The binder covers a surface made largely of loops on a CoA-binding protein from a Leptospiraceae bacterium. Lysines and small polar residues line one part of it, while prolines, valines and a tyrosine offer nonpolar surface alongside. The starting design is a 63-residue minibinder that meets this site with two helices and the loop between them. Every structure and outcome here is a computer prediction, not a laboratory measurement.

Target sequence: MENVVLEKLKKKDLKIFLIGATNDKTKYGNTIYRDLKSKNIEVYGINPKATTIENDKAYHTIHEPNVKPDILNFVVPPKIGIEIIRDAINSGFDNFWLQPGAESEEIISLLEANKKNYLAHSCVMVQTR

Starting design: SDEETLDELLELDARFVKRFEGILDRFRNGSSDDEYGNTPESILDDLRMNFANHSVQFAAILQ

Backbone model:
Amino acid sequence: MENVVLEKLKKKDLKIFLIGATNDKTKYGNTIYRDLKSKNIEVYGINPKATTIENDKAYHTIHEPNVKPDILNFVVPPKIGIEIIRDAINSGFDNFWLQPGAESEEIISLLEANKKNYLAHSCVMVQTR
Amino acid sequence: SDEETLDELLELDARFVKRFEGILDRFRNGSSDDEYGNTPESILDDLRMNFANHSVQFAAILQ
């Protein structure tokens, strides 16, 4: 009886959009990006300003990568994440991973109201060990 | 091994401290090009994220 989003980690050719990926080493978005890359997971860094992250191509919106992700992983504060989540819901994305601190009651209620799969309070670095 | 567990915790702590200090430095110096803003509110948000993610990783290592 595993969470639907968590079960996606078993997929061959797993694709993750990391919302909040960054070159700023003081932020978890950098640590998570480097960790997923070190595990050979296909991660797409989503950042509003950066054109590269750790010398890889980065993307400004969830719409710029020309692939469909298995998971949208959010490592941004809820006030930032909720607007991106609204856009993702309206665009047919289905699987949301909220890193610790990225969740809020409003975000969870929104995802539930739209019948989306989500995981909160879990770290993708831990779950992909 | 217990020694490997302690080594993981030391590395986690070192990264936590470095992130914590870096976030506060952005506030004190006020000059960073932060992607999501550099207001007092955004600094507090980053601190909350740092603590929340650290807590989850710390707990997982101890299991």

Each trial makes one or two swaps in the working design, the best so far, and is compared with it.

Trial 1 combines E35R and N53S. In the binder's loop, E35 forms a salt bridge with target K27, hydrogen bonds to T22 and N47, and packs against N47, P48 and K49. On the second helix, N53 lies against target Y28 and P100 and hydrogen bonds to Q99 and the P100 backbone. The variant scores far below the working design and has no reliable predicted placement. Arginine brings positive charge toward lysines and serine may be too short for asparagine's bonds, so either could be responsible.

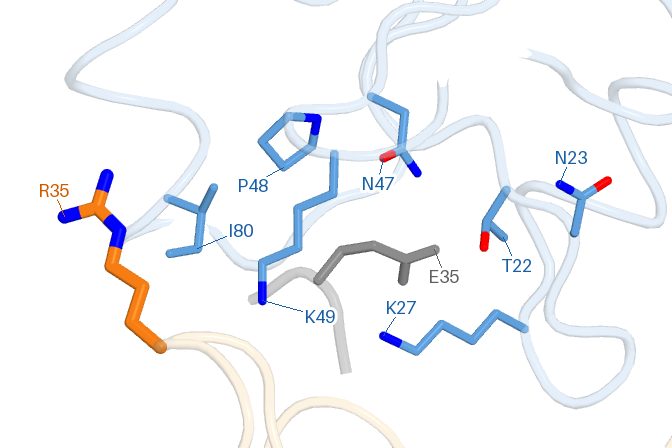
E35R near target T22, K27, N47 and K49, with the variant overlaid on the earlier pose, the old side chain gray, the new one orange and target residues blue. These views use one predicted model apiece and draw its polar contacts as dashes; some don't hold up in repeat predictions, and the text doesn't count them.

Trial 2 makes the swap R15M on the first helix, where the arginine has no consistent contact with the target. It scores about level with the working design and is not kept. Methionine finds no lasting partner either, which probably explains the indifference.

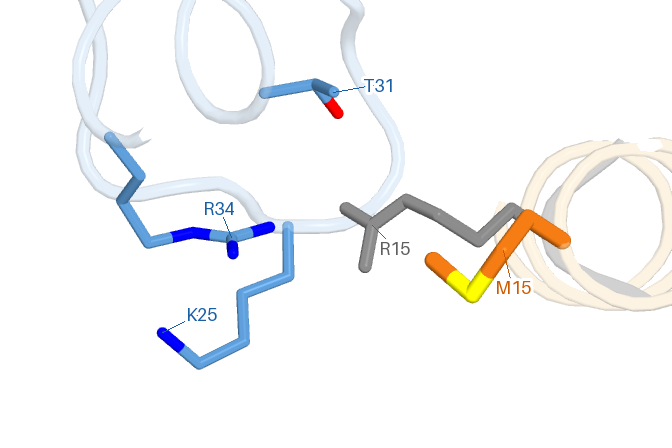
R15M with target K25, T31 and R34.

Trial 3 pairs R26Q with D45N. R26, on the first helix, sits near the like charge of target K27, while D45, on the second, rests on target P77 and forms a salt bridge with K79. The pair scores below the working design. Q26 gains a hydrogen bond to target D24, and N45 keeps the proline contact but loses the salt bridge. That loss may outweigh any relief of repulsion, though neither swap is tested alone.

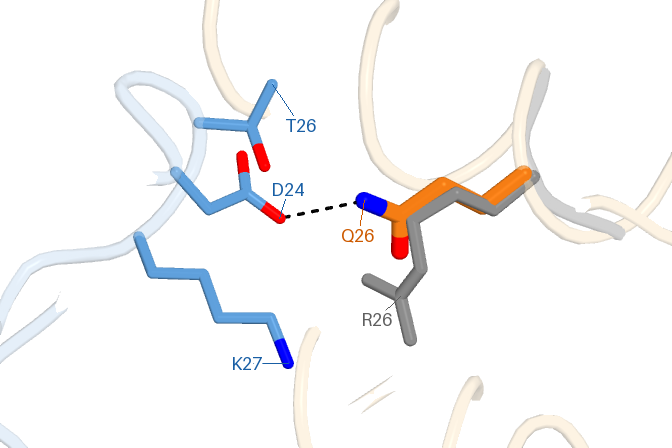
R26Q beside target D24, T26 and K27.

Trial 4 takes E35R by itself, replacing the glutamate that engages target T22, K27, N47, P48 and K49. This scores below the working design. The arginine makes no stable contact, and its neighbours loosen too: binder D34 loses a backbone hydrogen bond with target K49, and binder Y36 leaves P48 and V76. A positive side chain seems ill suited to this lysine-flanked patch. The drop is smaller than in trial 1, suggesting that N53S added harm there.

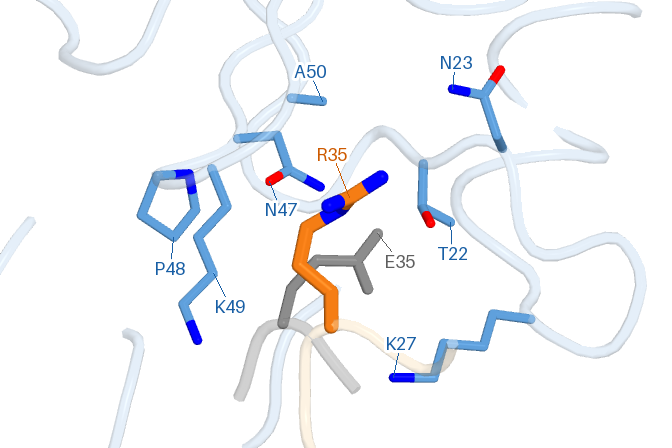
E35R among target T22, K27, N47, P48 and K49.

In trial 5 the swaps are R19V and R26W, both on the first helix. R19 packs against target T26 and Y28 and hydrogen bonds to Y28 and T31, and R26 lies near K27. The result scores far below the working design. V19 retains only T26, and W26 finds no regular partner. Elsewhere, binder R15 reaches target T31, and binder N50 engages Y28 and the T26 backbone. Valine's inability to hydrogen bond through its side chain could be costly, as could a tryptophan with nothing to pack against.

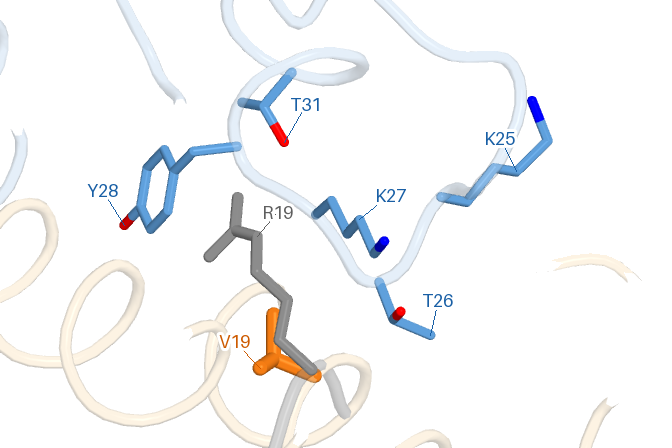
R19V next to target T26, Y28 and T31.

Trial 6 tries N50A, at a second-helix position that only grazes target Y28. It scores much the same as the working design, which stays in place. Alanine grazes the ring too, so the amide appears to contribute little at this stage.

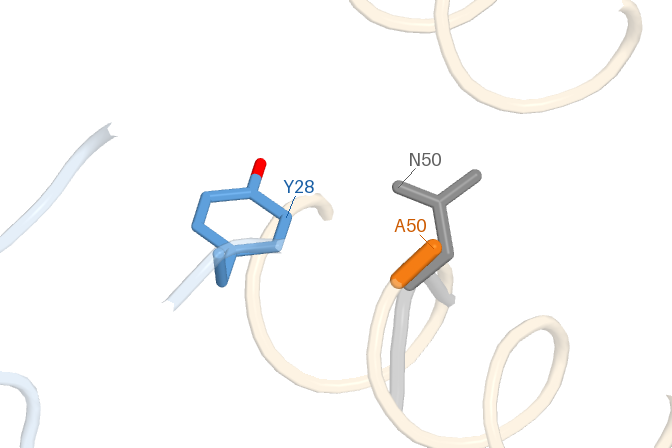
N50A beside target Y28.

Trial 7 joins R26I to A60L. R26 is the arginine near target K27, and A60, toward the end of the second helix, sits against target V126. The variant scores far below the working design, with no dependable pose. Leucine may be too large where alanine fits, but the isoleucine could equally be at fault.

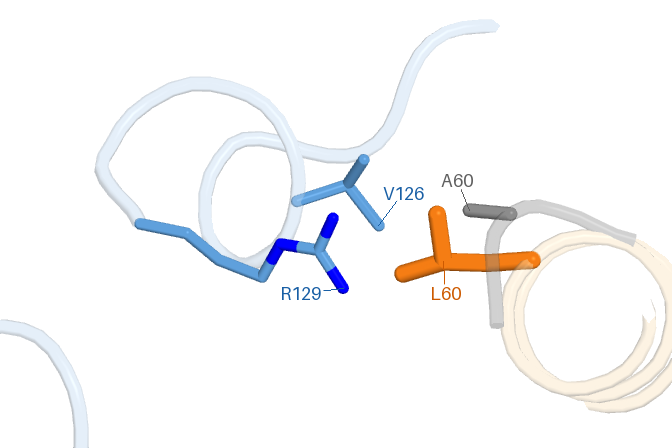
A60L with target V126 and R129.

Trial 8 introduces E35N and D45E, altering the acids that pair with target K27 and K79, respectively. Together they score below the working design. N35 still lies against P48 and K49 but gives up the salt bridge and hydrogen bonds. E45 keeps P77 without reaching K79, and binder E41 loses K79 too. New hydrogen bonds appear, from binder D33 to target T22 and N23 and from binder R48 to the G101 backbone, but they apparently do not make up for the lost charge pairs.

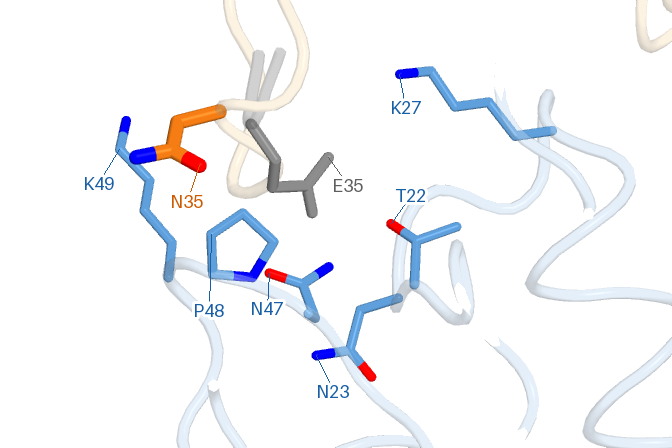
E35N near target T22, K27, N47, P48 and K49.

Trial 9 is the single swap R19Q, at the arginine touching target T26, Y28 and T31. It scores above the working design and takes its place. Glutamine keeps the T26 packing and T31 hydrogen bond, lets go of Y28 and bonds to the K25 backbone. Binder N50 now hydrogen bonds to the backbones of target T26 and Y28, and binder R15 rests on T31. Similar side effects accompanied R19V, so they are unlikely to be the whole explanation. More plausibly, glutamine preserves hydrogen bonding, which valine cannot, while removing a positive charge beside a lysine-rich loop.

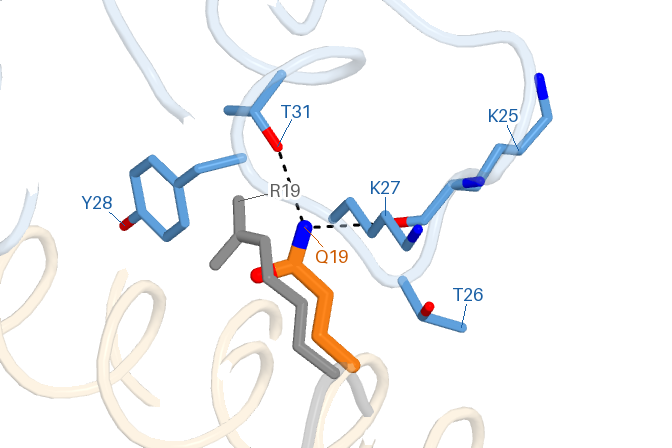
R19Q with target K25, T26, Y28 and T31.

Trial 10 changes adjacent second-helix residues with M49Y and N50L. M49 nestles among target V75, V76, P77, G101 and A102, and N50 packs on Y28 while making its new backbone bonds. This variant scores far below the working design and cannot be placed with confidence. A rigid ring may not fit where flexible methionine does, and leucine cannot make the amide's hydrogen bonds, but the two effects are not separable.

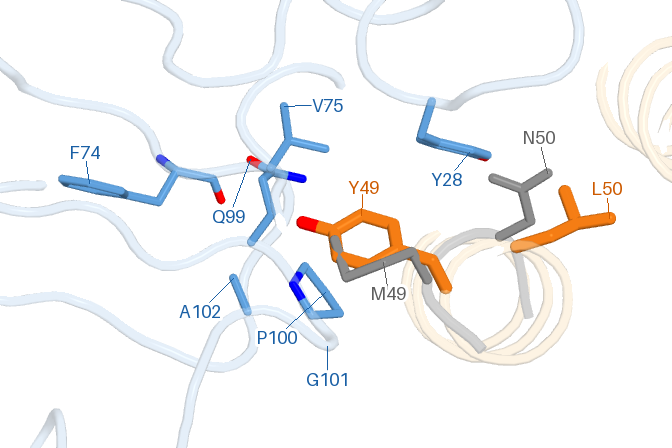
M49Y and N50L among target Y28, V75, P100, G101 and A102.

Trial 11 makes the loop swaps E35D and Y36S. E35 holds its network around target K27 and N47, and Y36 lies against target P48 and I80. The variant scores roughly even with the working design and is not adopted. D35 has no persistent contact, and S36 hydrogen bonds to target K49. The contacts do not explain why so much can be lost at so little cost. Aspartate does keep the negative charge, unlike arginine or asparagine, so charge may matter more here than the exact bonds.

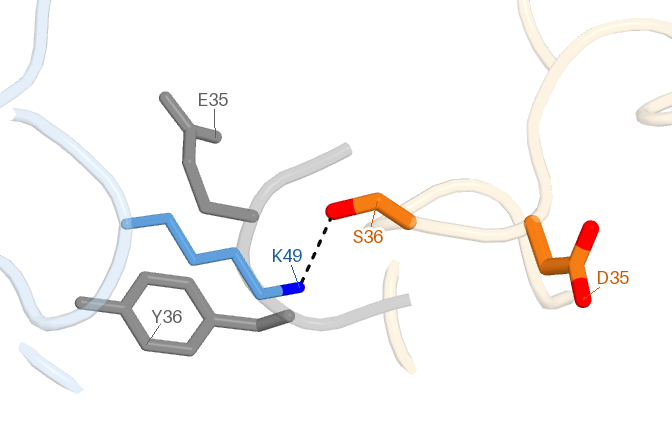
E35D and Y36S near target K49, with the old binder overlaid on the new pose.

Trial 12 brings together S32P and Q57R. S32, in the loop, has no regular target contact, while Q57, on the second helix, hydrogen bonds to target Y28. The pair scores above the working design, and both swaps are carried forward. R57 keeps that bond and also packs against Y28, C123 and M125, presumably helped by its long aliphatic stem. P32 stays out of contact but could stiffen the loop, so either swap may be contributing.

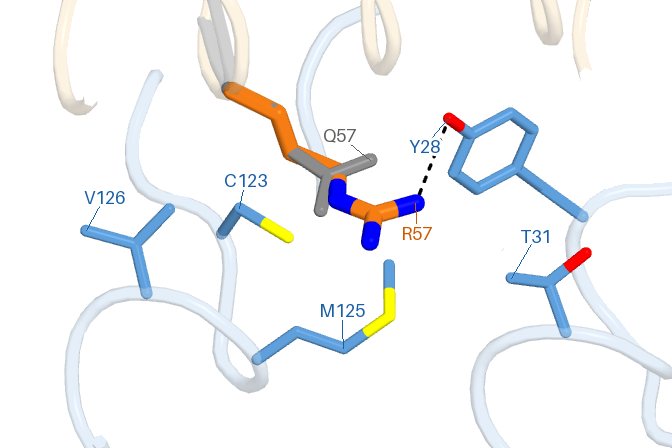
Q57R with target Y28, C123 and M125.

Trial 13 tests D34N with N50S. Loop residue D34 has a salt bridge to target K27 and a backbone hydrogen bond with K49, and N50 binds the T26 and Y28 backbones. The combination scores below the working design. N34 makes only a hydrogen bond to K27, S50 merely packs on Y28, and binder Q19 trades its K25 bond for contact with Y28. Weaker polar anchoring is the likely cause. The earlier tolerance of N50A does not clear the serine, because N50 had yet to form its backbone bonds.

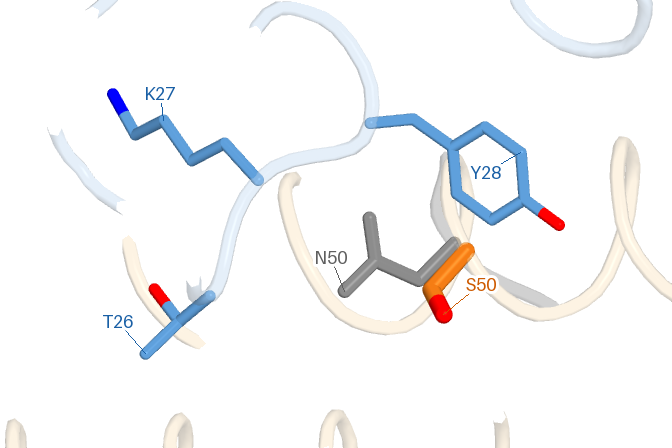
N50S beside target T26, K27 and Y28.

Trial 14 makes G22M, where the first helix just brushes target T26. It scores below the working design. Methionine packs against target K25 and T26, while binder D34 loses its backbone bond with K49. The added bulk may keep the helix from settling close to this polar loop.

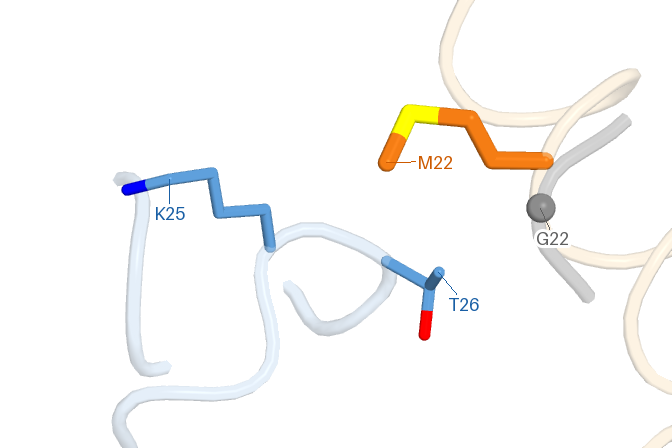
G22M next to target K25 and T26.

Trial 15 applies E41M to a second-helix glutamate that pairs with target K79. The variant scores on a par with the working design, so the glutamate stays. Methionine packs against the same lysine, suggesting that nonpolar contact can stand in for this salt bridge.

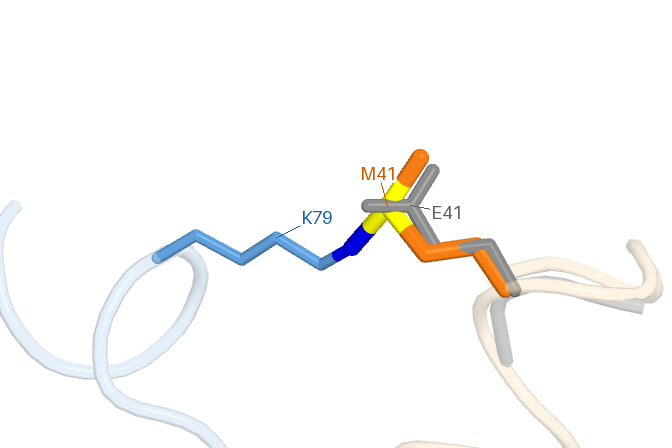
E41M beside target K79.

Trial 16 couples D2P with R57L. D2, at the start of the first helix, has no stable target contact, and R57 hydrogen bonds to target Y28 and packs against Y28, C123 and M125. This scores above the working design, and both swaps are kept. L57 retains the Y28 and M125 packing but loses C123 and the hydrogen bond. A few contacts elsewhere lapse too, including a salt bridge between binder R26 and target D24. Leucine may cover the aromatic and methionine surface without the cost of burying a charge. P2 remains out of contact but could favor the start of the helix, so the credit cannot be assigned.

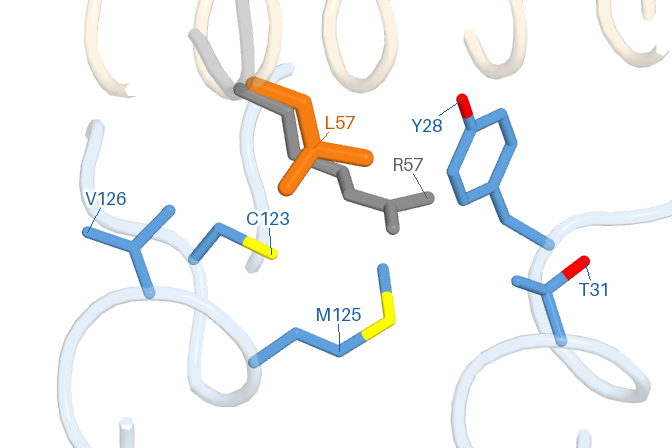
R57L with target Y28, C123 and M125.

That variant is the best overall. It carries D2P, R19Q, S32P and Q57L, scores far above the starting design and has a confidently predicted interface.

Final design: SPEETLDELLELDARFVKQFEGILDRFRNGSPDDEYGNTPESILDDLRMNFANHSVLFAAILQ

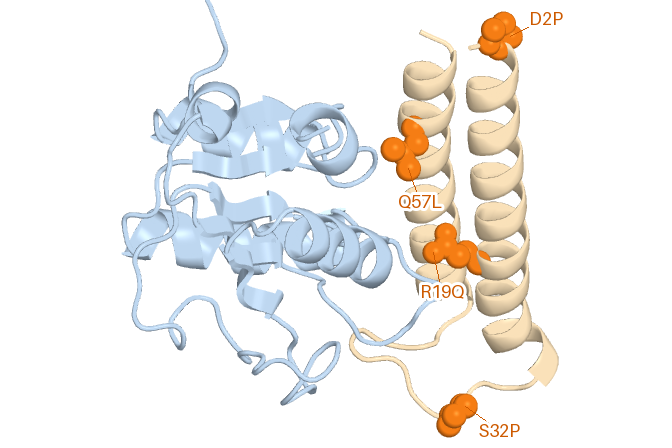
The final complex, with the target pale blue, the binder pale orange and side chains that differ from the start as orange spheres.

For this target, the predictions favor acids facing the lysines: binder D34, E35 and D46 toward target K27, and binder D45 toward K79, where E41 is more negotiable. They favor neutral amides for hydrogen bonding, most clearly Q19 against target K25 and T31, along with N50 at the T26 backbone and N53 at Q99 and P100. The modelled nonpolar contact comes from binder M49 between the target's V75 and G101 loops, A52 and V56 on P100, L57 on Y28 and M125, and A60 on V126. Binder Y36 also packs, though it seems replaceable.

The predictions most directly disfavor arginine at binder position 35 and methionine at 22. Paired swaps also argue, less certainly, against neutralizing the acids at 34, 35 and 45, replacing the amides at 50 and 53, enlarging 49 or 60, or putting a bulky hydrophobic residue at 26.